# Substitutions in a minibinder against an HTH GntR-type domain-containing protein

An arginine lies at the centre of this helical site on the target, an HTH GntR-type domain-containing protein. Its side chain offers both a charged tip for polar bonds and an aliphatic stem for packing.

Target sequence: MKSNTSQQRPYQEVGAMIRDLIVQTPYRPGERLPPERELAERLNVTRTVVREALIMLEIKGLVEVRRGAGIYVLDSVGDDGIGEADVNHCNDAGPFELLQARQLLESNIAEFAALQATREDIIKMRQALQLEERELASSAPGGSENGDMQFHLAIAEATHNSMLVELFRQSWQWRENNPMWLQLHSHLGDTLYRKEWLVDHKQILAALIKKDARAAKLAMWQHLENVKQRLLEFSNVDDIYFDGYLFESWPLDNVDA

Starting 83-residue minibinder: GPRRLTDEEITERALDLIDAARDDRVEPVRDFFRAVLDLLREQLDSGDPDDPEDRADVESNIRFLRDLYADALADIRRRRRAS

Computed backbone of the complex, before any changes:
């Protein structure tokens, strides 16, 4: 009998800890949990892991995230067999864990693609950006992202290494089918952020056209950092008046080359 | 149409622009960009008004090359200050 409990993701462990905190304190339905920053400090984990744990708990109906007001306990926490096993049955990678993996993988893919890209590869990348522009111009907020996928795929293909392409495809499939990602992304109704991502993609393409491997790596790294920071900003459940951890991309713009 | 630049031709122009910028001379880059921009503007002006996707594609090509041109000039300026 093969057990499927051999790997526990960090957000699953933290989610169990938060649920235990709720029960043992106890918190009553409607009461506010400590801010994410405080939970991270208490649990000795990163804020992004706490954020993922809270997304999972929200999906399971244990808490409610009220932007700018905090995290509130729901009626279901104390009523049923909500146990460590229920929290652990979510096997999807957390969205910020996925972004971290993508940042490592895709920044190095872009670096290598700058060394390997052909003219045909550049054509595919540009066509993907045109598709992205058309999707942005024609869609309501939260519209199709086919151009985004095609752009990243074209870069992976420009490495001319089928293993790197397969690793990228797998990571994208995990993103597409991830309920936590879908939950988080469903709150991105604003096309302004997608315009910013298009600008990032243009900077990546410029580096690839110049065959500047270090610039390509950095541009891809920075793009995924911008995505991460925007999703953190949007998903921030702490008081908006005191959130000094929304980081600018300060170090990149201050580096004089 | 036979006047329209294909995706391959647009990509060739982009590569040529980057190659021209490698010599750190602004005038050849500017002259090259102006020549290509004039061709694309002519395509935009002579395009079928009933084909909004074709117009959008030409506008996208203009934006692509303009952004690349701006980036190339910034690189030249940065290299001149460093020397």
């Amino acid at each position: 009998m093969k057990s499927n409990t051999s790997q526990q993701r960090p957000y699953q462990e933290v989610g169990a800890m938060i649920r235990d905190l709720i029960v043992q304190t106890p918190y009553r339905p409607g009461e506010r949990l400590p801010p994410e920053r405080e939970l991270a400090e208490r649990l000795n984990v990163t804020r992004t892991v706490v954020r993922e744990a809270l997304i999972m708990l929200e999906i399971k109906g244990l808490v409610e995230v009220r932007r700018g007001a905090g995290i509130y306990v729901l009626d279901s926490v104390g009523d049923d067999g909500i146990g460590e096993a229920d929290v652990n049955h979510c096997n999807d990678a957390g969205p910020f864990e996925l972004l971290q993996a993508r940042q490592l993988l895709e920044s190095n893919i872009a670096e290598f693609a700058a060394l390997q890209a052909t003219r045909e590869d550049i054509i595919k990348m540009r066509q993907a950006l045109q598709l992205e522009e058309r999707e942005l111009a024609s869609s309501a907020p939260g519209g199709s992202e086919n151009g985004d996928m095609q752009f990243h795929l074209a870069i992976a293909e420009a490495t001319h290494n089928s293993m790197l392409v397969e690793l990228f495809r797998q990571s994208w499939q995990w993103r597409e089918n991830n309920p936590m990602w879908l939950q988080l992304h469903s709150h991105l109704g604003d096309t302004l952020y997608r315009k910013e991502w298009l600008v990032d993609h243009k900077q990546i393409l410029a580096a690839l056209i110049k065959k500047d491997a270090r610039a390509a790596k950095l541009a891809m790294w920075q793009h995924l950092e911008n995505v991460k920071q925007r999703l953190l900003e949007f998903s921030n459940v702490d008081d908006i008046y005191f959130d000094g951890y929304l980081f600018e991309s300060w170090p990149l713009d201050n580096v004089d080359a | 149409g036979p006047r329209r630049l294909t995706d391959e031709e647009i990509t060739e122009r982009a590569l040529d622009l980057i190659d021209a910028a490698r010599d750190d001379r602004v005038e050849p880059v500017r002259d090259f960009f102006r020549a290509v921009l004039d061709l694309l503007r002519e395509q935009l002006d002579s395009g079928d008004p009933d084909d909004p996707e074709d117009r959008a594609d030409v506008e996208s090509n203009i934006r692509f090359l303009r952004d690349l041109y701006a980036d190339a000039l910034a690189d030249i300026r940065r290299r001149r200050r460093a020397s």

That arginine, Arg126, shares the target surface with nonpolar Ile122, Ile123, Ala206 and Ile209, polar Gln127 and Gln130, and charged residues including Arg119, Glu133, Arg134 and Lys210. The binder meets them with helices 1 and 3.

All structures and binding changes described here are computed, not measured. Each step makes one substitution in the template, the best design up to that point.

## 1. D57E

The predicted consequence of D57E for complex formation is a loss. Asp57, on binder helix 3, forms a salt bridge with target Arg134, whereas Glu57 only grazes target Gln130. The charge is unchanged, so the extra methylene probably carries the carboxylate out of position. The starting design remains the template.

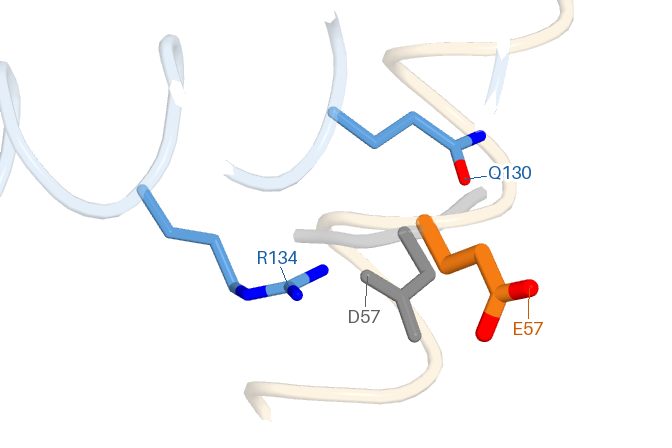
D57E beside target Gln130 and Arg134, with the old side chain in gray, the new one in orange and target residues in blue. Dashes in these pictures mark polar contacts in a single prediction; a bond that most other predictions lack is treated as absent in the text.

## 2. L68I

The takeaway for L68I is that predicted binding improves. On helix 3, Leu68 rests against target Ala206, while Ile68 makes only glancing contact with target Ile209. Elsewhere, binder Asp7 trades its bonds to target Arg126 and Gln127 for a hydrogen bond to Gln130, and binder Glu12 meets target Ile123. These contacts do not clearly explain the gain. L68I enters the template.

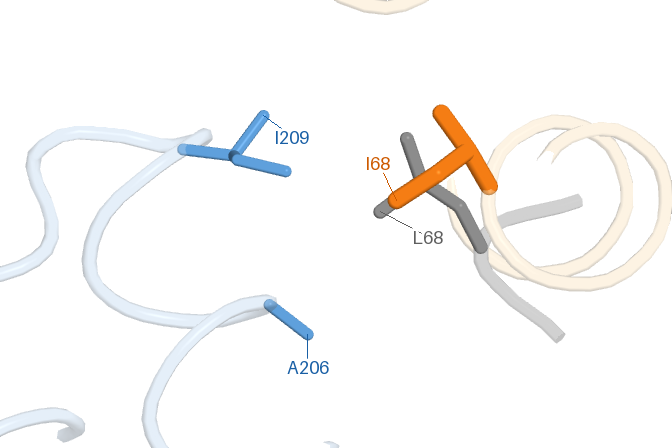
L68I with target Ala206 and Ile209.

## 3. R22W

Carrying R22W, the binder is predicted to interact far more weakly than the template does. Arg22, on helix 1, only brushes target Lys210, and Trp22 cannot be placed with confidence. A rigid indole may be hard to accommodate where a flexible, charged chain sits, but no reliable contacts support that explanation. Arg22 stays.

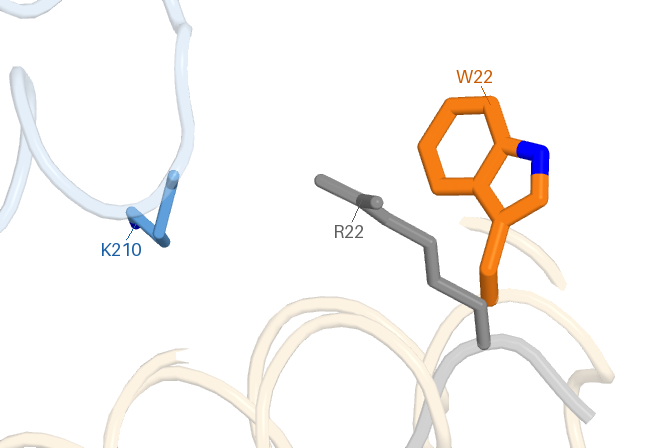
R22W with target Lys210.

## 4. T11D

With T11D, the modelled complex seems more loosely bound. Thr11, on helix 1, nestles against target Ile122 and Ile123. Asp11 leaves them for a salt bridge with Arg126 and contact with Ile209. The binder also shifts, bringing its Asp7 near the like charge of target Glu133. The new ion pair apparently fails to repay the cost of putting a carboxylate on a nonpolar patch, and Thr11 is retained.

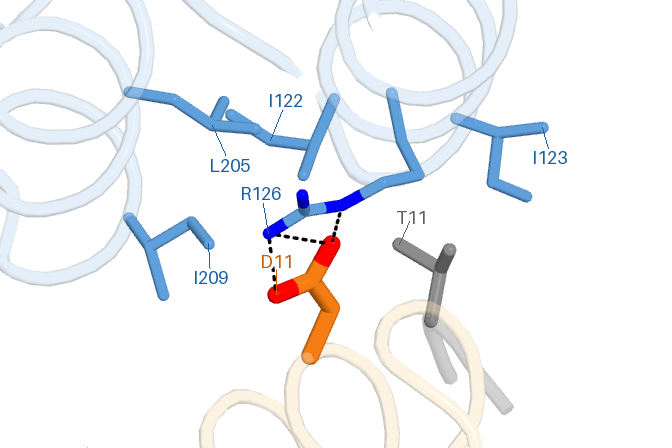
T11D with target Ile122, Ile123, Arg126, Leu205 and Ile209.

## 5. F64E

Adding F64E to the binder is expected to make binding much weaker. Phe64, on helix 3, lies against target Arg126 and Ile209. Glu64 replaces this packing with a salt bridge to Arg126. The binder moves, separating its Thr11 from target Ile122 and its Asp57 from target Arg134. The ring likely helps seat the binder in a way that charge pairing cannot. The template keeps Phe64.

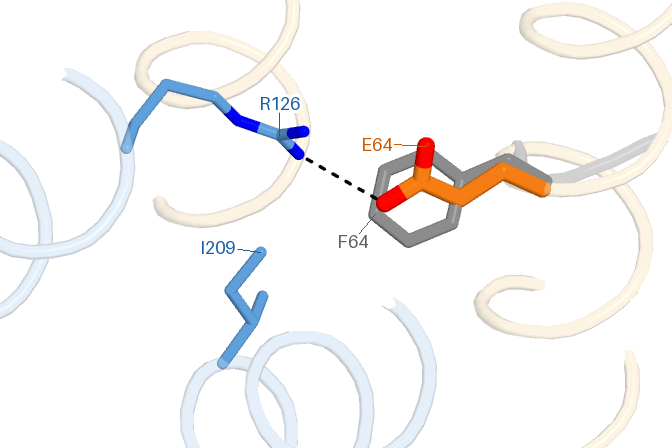
F64E with target Arg126 and Ile209, the old binder superimposed on the new pose.

## 6. A56F

Against the target, the A56F variant is predicted to perform better than the template. Ala56, on helix 3, has no consistent target contact. Phe56 reaches target Glu133, Arg134 and Ala137, and binder Ile18 gains contact with target Ile209. The ring plausibly helps by covering the alanine and the aliphatic parts of the charged side chains, a surface beyond a methyl group's reach. A56F is carried forward with L68I.

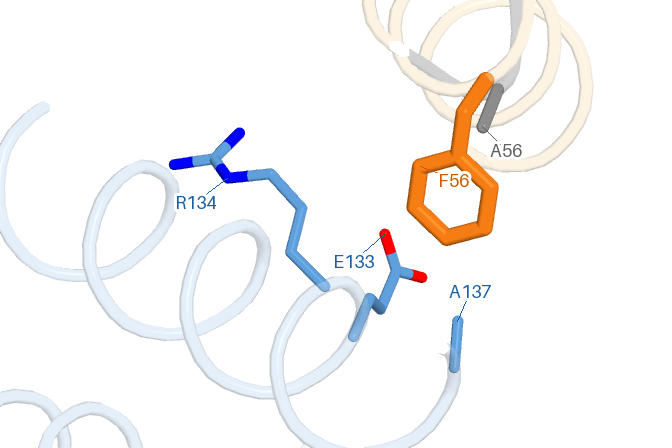
A56F with target Glu133, Arg134 and Ala137.

## 7. N61D

For N61D, the computed effect on complex formation is essentially nil. Asn61, on helix 3, hydrogen-bonds to target Arg126; Asp61 forms a salt bridge with it and a hydrogen bond to Gln130. Binder Asp7 also turns from Gln130 to that arginine. The cost of desolvating a new charge may cancel the added attraction. The template is unchanged.

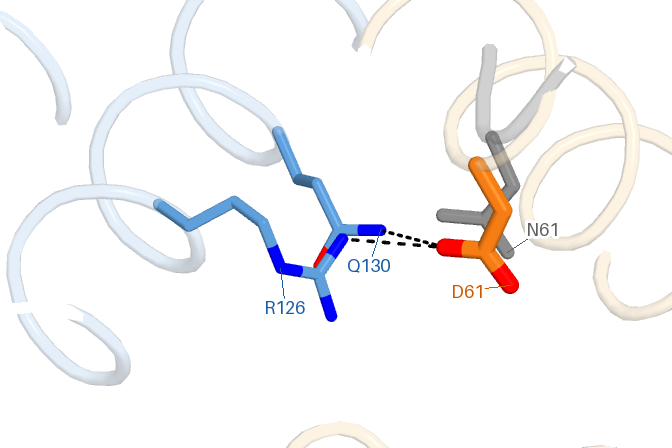
N61D with target Arg126 and Gln130.

## 8. T11W

The result for T11W is that predicted binding deteriorates sharply. In this template, Thr11 fits against target Ile122, Ile123 and Arg126. Trp11 keeps Ile122 but otherwise contacts Arg119 and Ile209, suggesting that the indole is too large for the threonine's niche. Taken with T11D, this points to a preference for a compact, uncharged side chain. Thr11 stays.

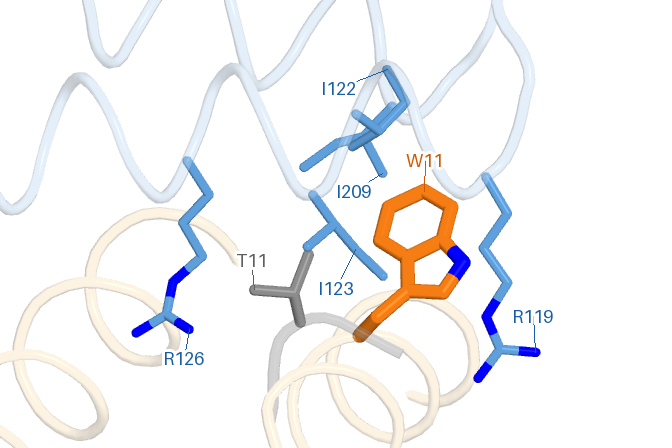
T11W with target Arg119, Ile122, Ile123, Arg126 and Ile209.

## 9. D7R

Carrying D7R, the binder forms a weaker predicted interaction than the template. On helix 1, Asp7 and Arg7 both touch and hydrogen-bond to target Gln130, and binder Ser60 gains a bond to it as well. The contacts therefore do not explain the loss, although a positive charge near target Arg126 may be unfavorable. The substitution is dropped.

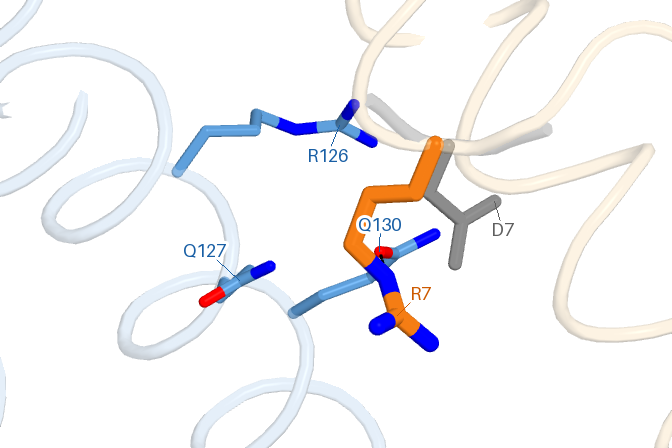
D7R with target Arg126, Gln127 and Gln130.

## 10. E12F

With E12F, the complex appears less tightly bound in the prediction. Glu12, on helix 1, contacts target Ile123, and Phe12 contacts both Ile123 and Arg119. However, binder Asp7 loses target Gln130 and binder Thr11 loses target Arg126, while binder Asp67 gains a salt bridge to target Lys202. No single contact accounts for the outcome; a polar side chain may better suit the surroundings of Arg119. Glu12 remains.

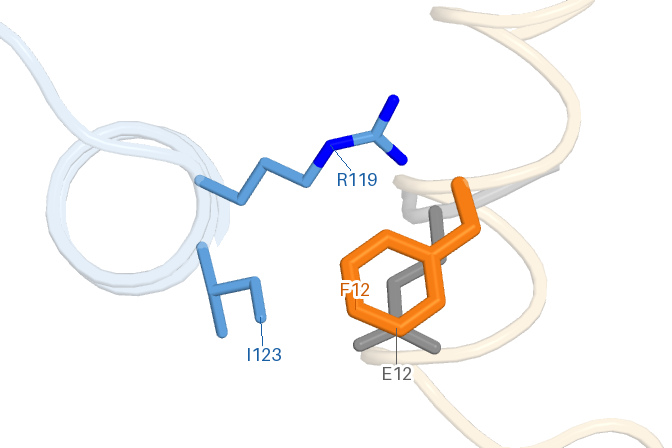
E12F with target Arg119 and Ile123.

## 11. D19N

Adding D19N is expected to leave binding about the same. Asp19, on helix 1, forms a salt bridge with target Arg119, whereas Asn19 has no lasting target partner. The bridge may be worth little, as is common for solvent-exposed pairs, or a new one between binder Asp7 and target Arg126 may compensate. The template keeps Asp19.

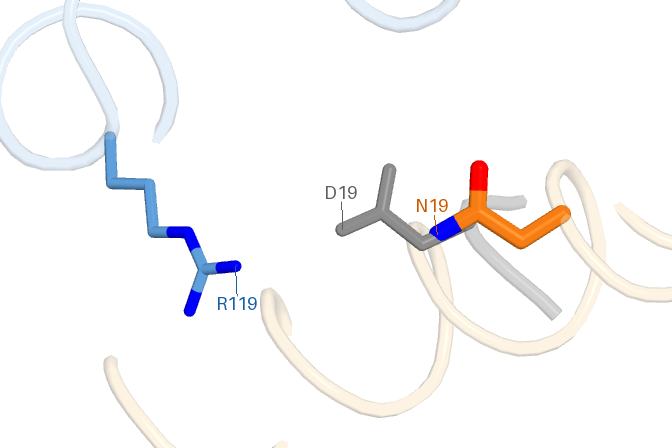
D19N with target Arg119.

## 12. E12Q

The E12Q variant performs on par with the template in predicted binding. The contact of Glu12 with target Ile123 gives way to a hydrogen bond from Gln12 to target Arg119. Binder Asp7 and Thr11 lose the same contacts as with E12F, but here Asp7 bonds to target Arg126 and Gln127 instead. Position 12 seems to favor a flexible polar residue without needing a charge. E12Q is not adopted.

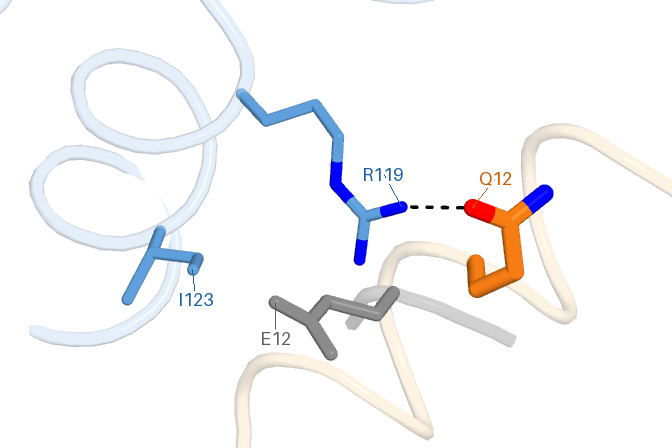
E12Q with target Arg119 and Ile123.

## 13. D71L

D71L brings a predicted loss in complex formation. Asp71, on helix 3, lies against target Lys210 and forms a salt bridge with it. Leu71 still touches the lysine and adds target Ala206, but cannot pair with the charge. Here the ion pair seems more valuable than extra nonpolar contact, and Asp71 is retained.

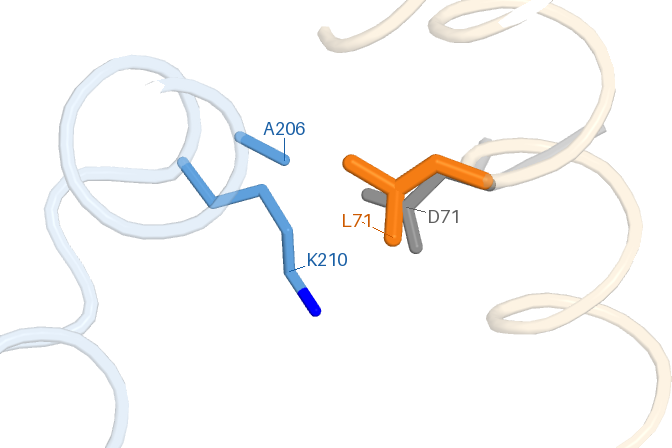
D71L with target Ala206 and Lys210.

## 14. E8D

For E8D, the finding is that modelled binding improves. On helix 1, Asp8 preserves the contact that Glu8 makes with target Ile123 and adds a hydrogen bond to Gln127. A backbone hydrogen bond between binder Ser60 and target Arg126 is lost. The shorter chain probably holds its carboxylate at a better distance from the glutamine amide. E8D joins A56F and L68I in the template.

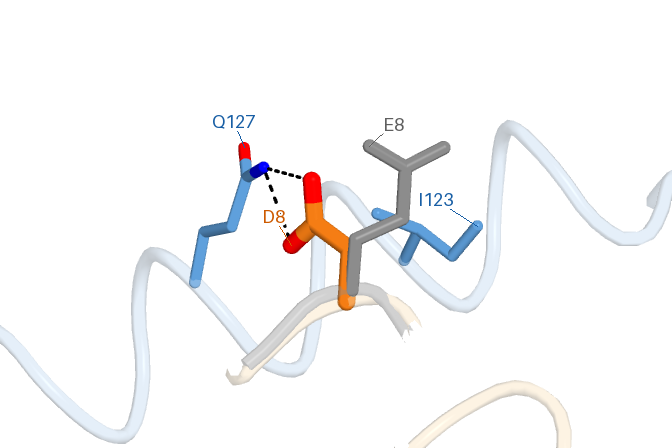
E8D with target Ile123 and Gln127.

## 15. D7N

Carrying D7N, the binder roughly matches the template in predicted affinity. Asn7 stays against target Gln130 but lacks the hydrogen bond that Asp7 makes. Binder Asn61 bonds to Gln130 instead, and binder Glu53 pairs with target Arg134. Taken with D7R, this suggests that position 7 can lose its charge more easily than accept a long, positive side chain. Asp7 stays.

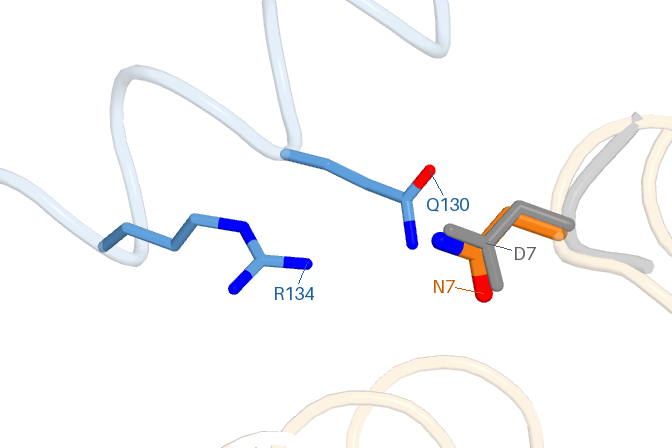
D7N with target Gln130 and Arg134.

## 16. N61D

With N61D in the current template, the modelled complex seems more loosely bound. As in step 7, the hydrogen bond to target Arg126 becomes a salt bridge, Asp61 bonds to target Gln130, and binder Asp7 moves to target Arg126 and Gln127. This time, binder Asp8 also loses its hydrogen bond to Gln127. The two templates differ only by E8D, so N61D may be undoing that substitution's benefit. Asn61 is kept.

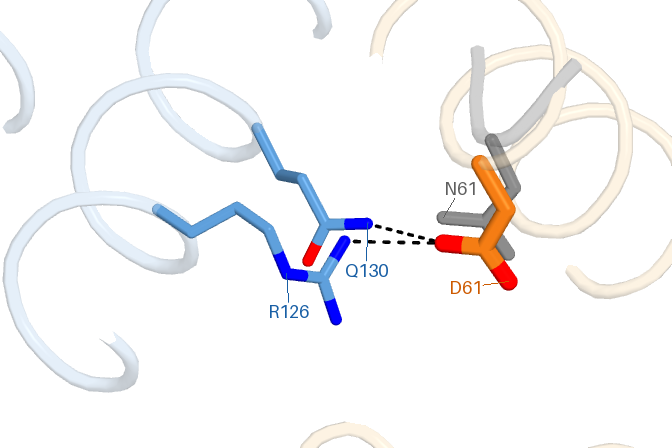
N61D with target Arg126 and Gln130.

## 17. L15I

Adding L15I is predicted to make little difference to binding. Leu15, on helix 1, contacts target Arg119, Ile122 and Ile209. Ile15 gives up Ile209, while binder Phe64 gains contact with target Leu205. Either aliphatic isomer seems to cover this patch adequately, and the template keeps Leu15.

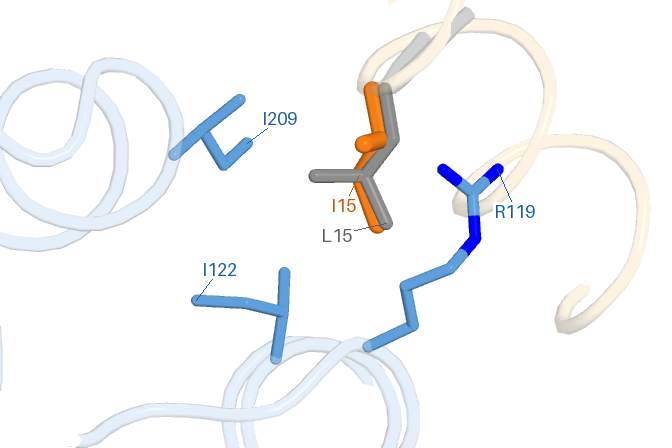
L15I with target Arg119, Ile122 and Ile209.

## Final design

The best design combines E8D, A56F and L68I. Its predicted binding is far better than that of the starting design, and its interface is modelled with confidence.

Final sequence: GPRRLTDDEITERALDLIDAARDDRVEPVRDFFRAVLDLLREQLDSGDPDDPEDRFDVESNIRFLRDIYADALADIRRRRRAS

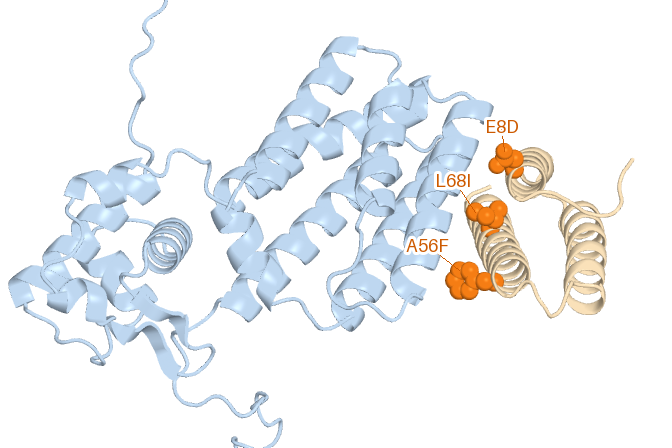
The final complex, with the target in pale blue, the binder in pale orange and the side chains changed by E8D, A56F and L68I as orange spheres.

## What the target wants from a binder

The predictions favor an uncharged, well-fitted centre. Binder Thr11, Leu15 and Phe64 together cover target Ile122, Ile123, Arg126 and Ile209. Position 11 suits a compact residue, position 15 accepts leucine or isoleucine, and position 64 does far better with a ring than an acid. Phenylalanine at 56 extends the packing to target Glu133, Arg134 and Ala137. Isoleucine is preferred to leucine at 68, where it contacts target Ala206 in the final complex, although the reason is unclear.

Around this centre, the predictions favor short polar side chains: binder Asp8 for target Gln127, Asp57 for target Arg134, Asp71 for target Lys210 and neutral Asn61 for target Arg126. At binder positions 7, 12 and 19, an amide can individually replace the acid with little predicted change.

The largest predicted penalties come from tryptophan at 11 or 22 and glutamate at 64. Aspartate at 11, arginine at 7, phenylalanine at 12, glutamate at 57 and leucine at 71 are also disfavored. Although target Arg126 readily pairs with acids introduced at 11, 61 or 64, none improves predicted binding. The favored design meets this arginine with packing and hydrogen bonds from neutral side chains.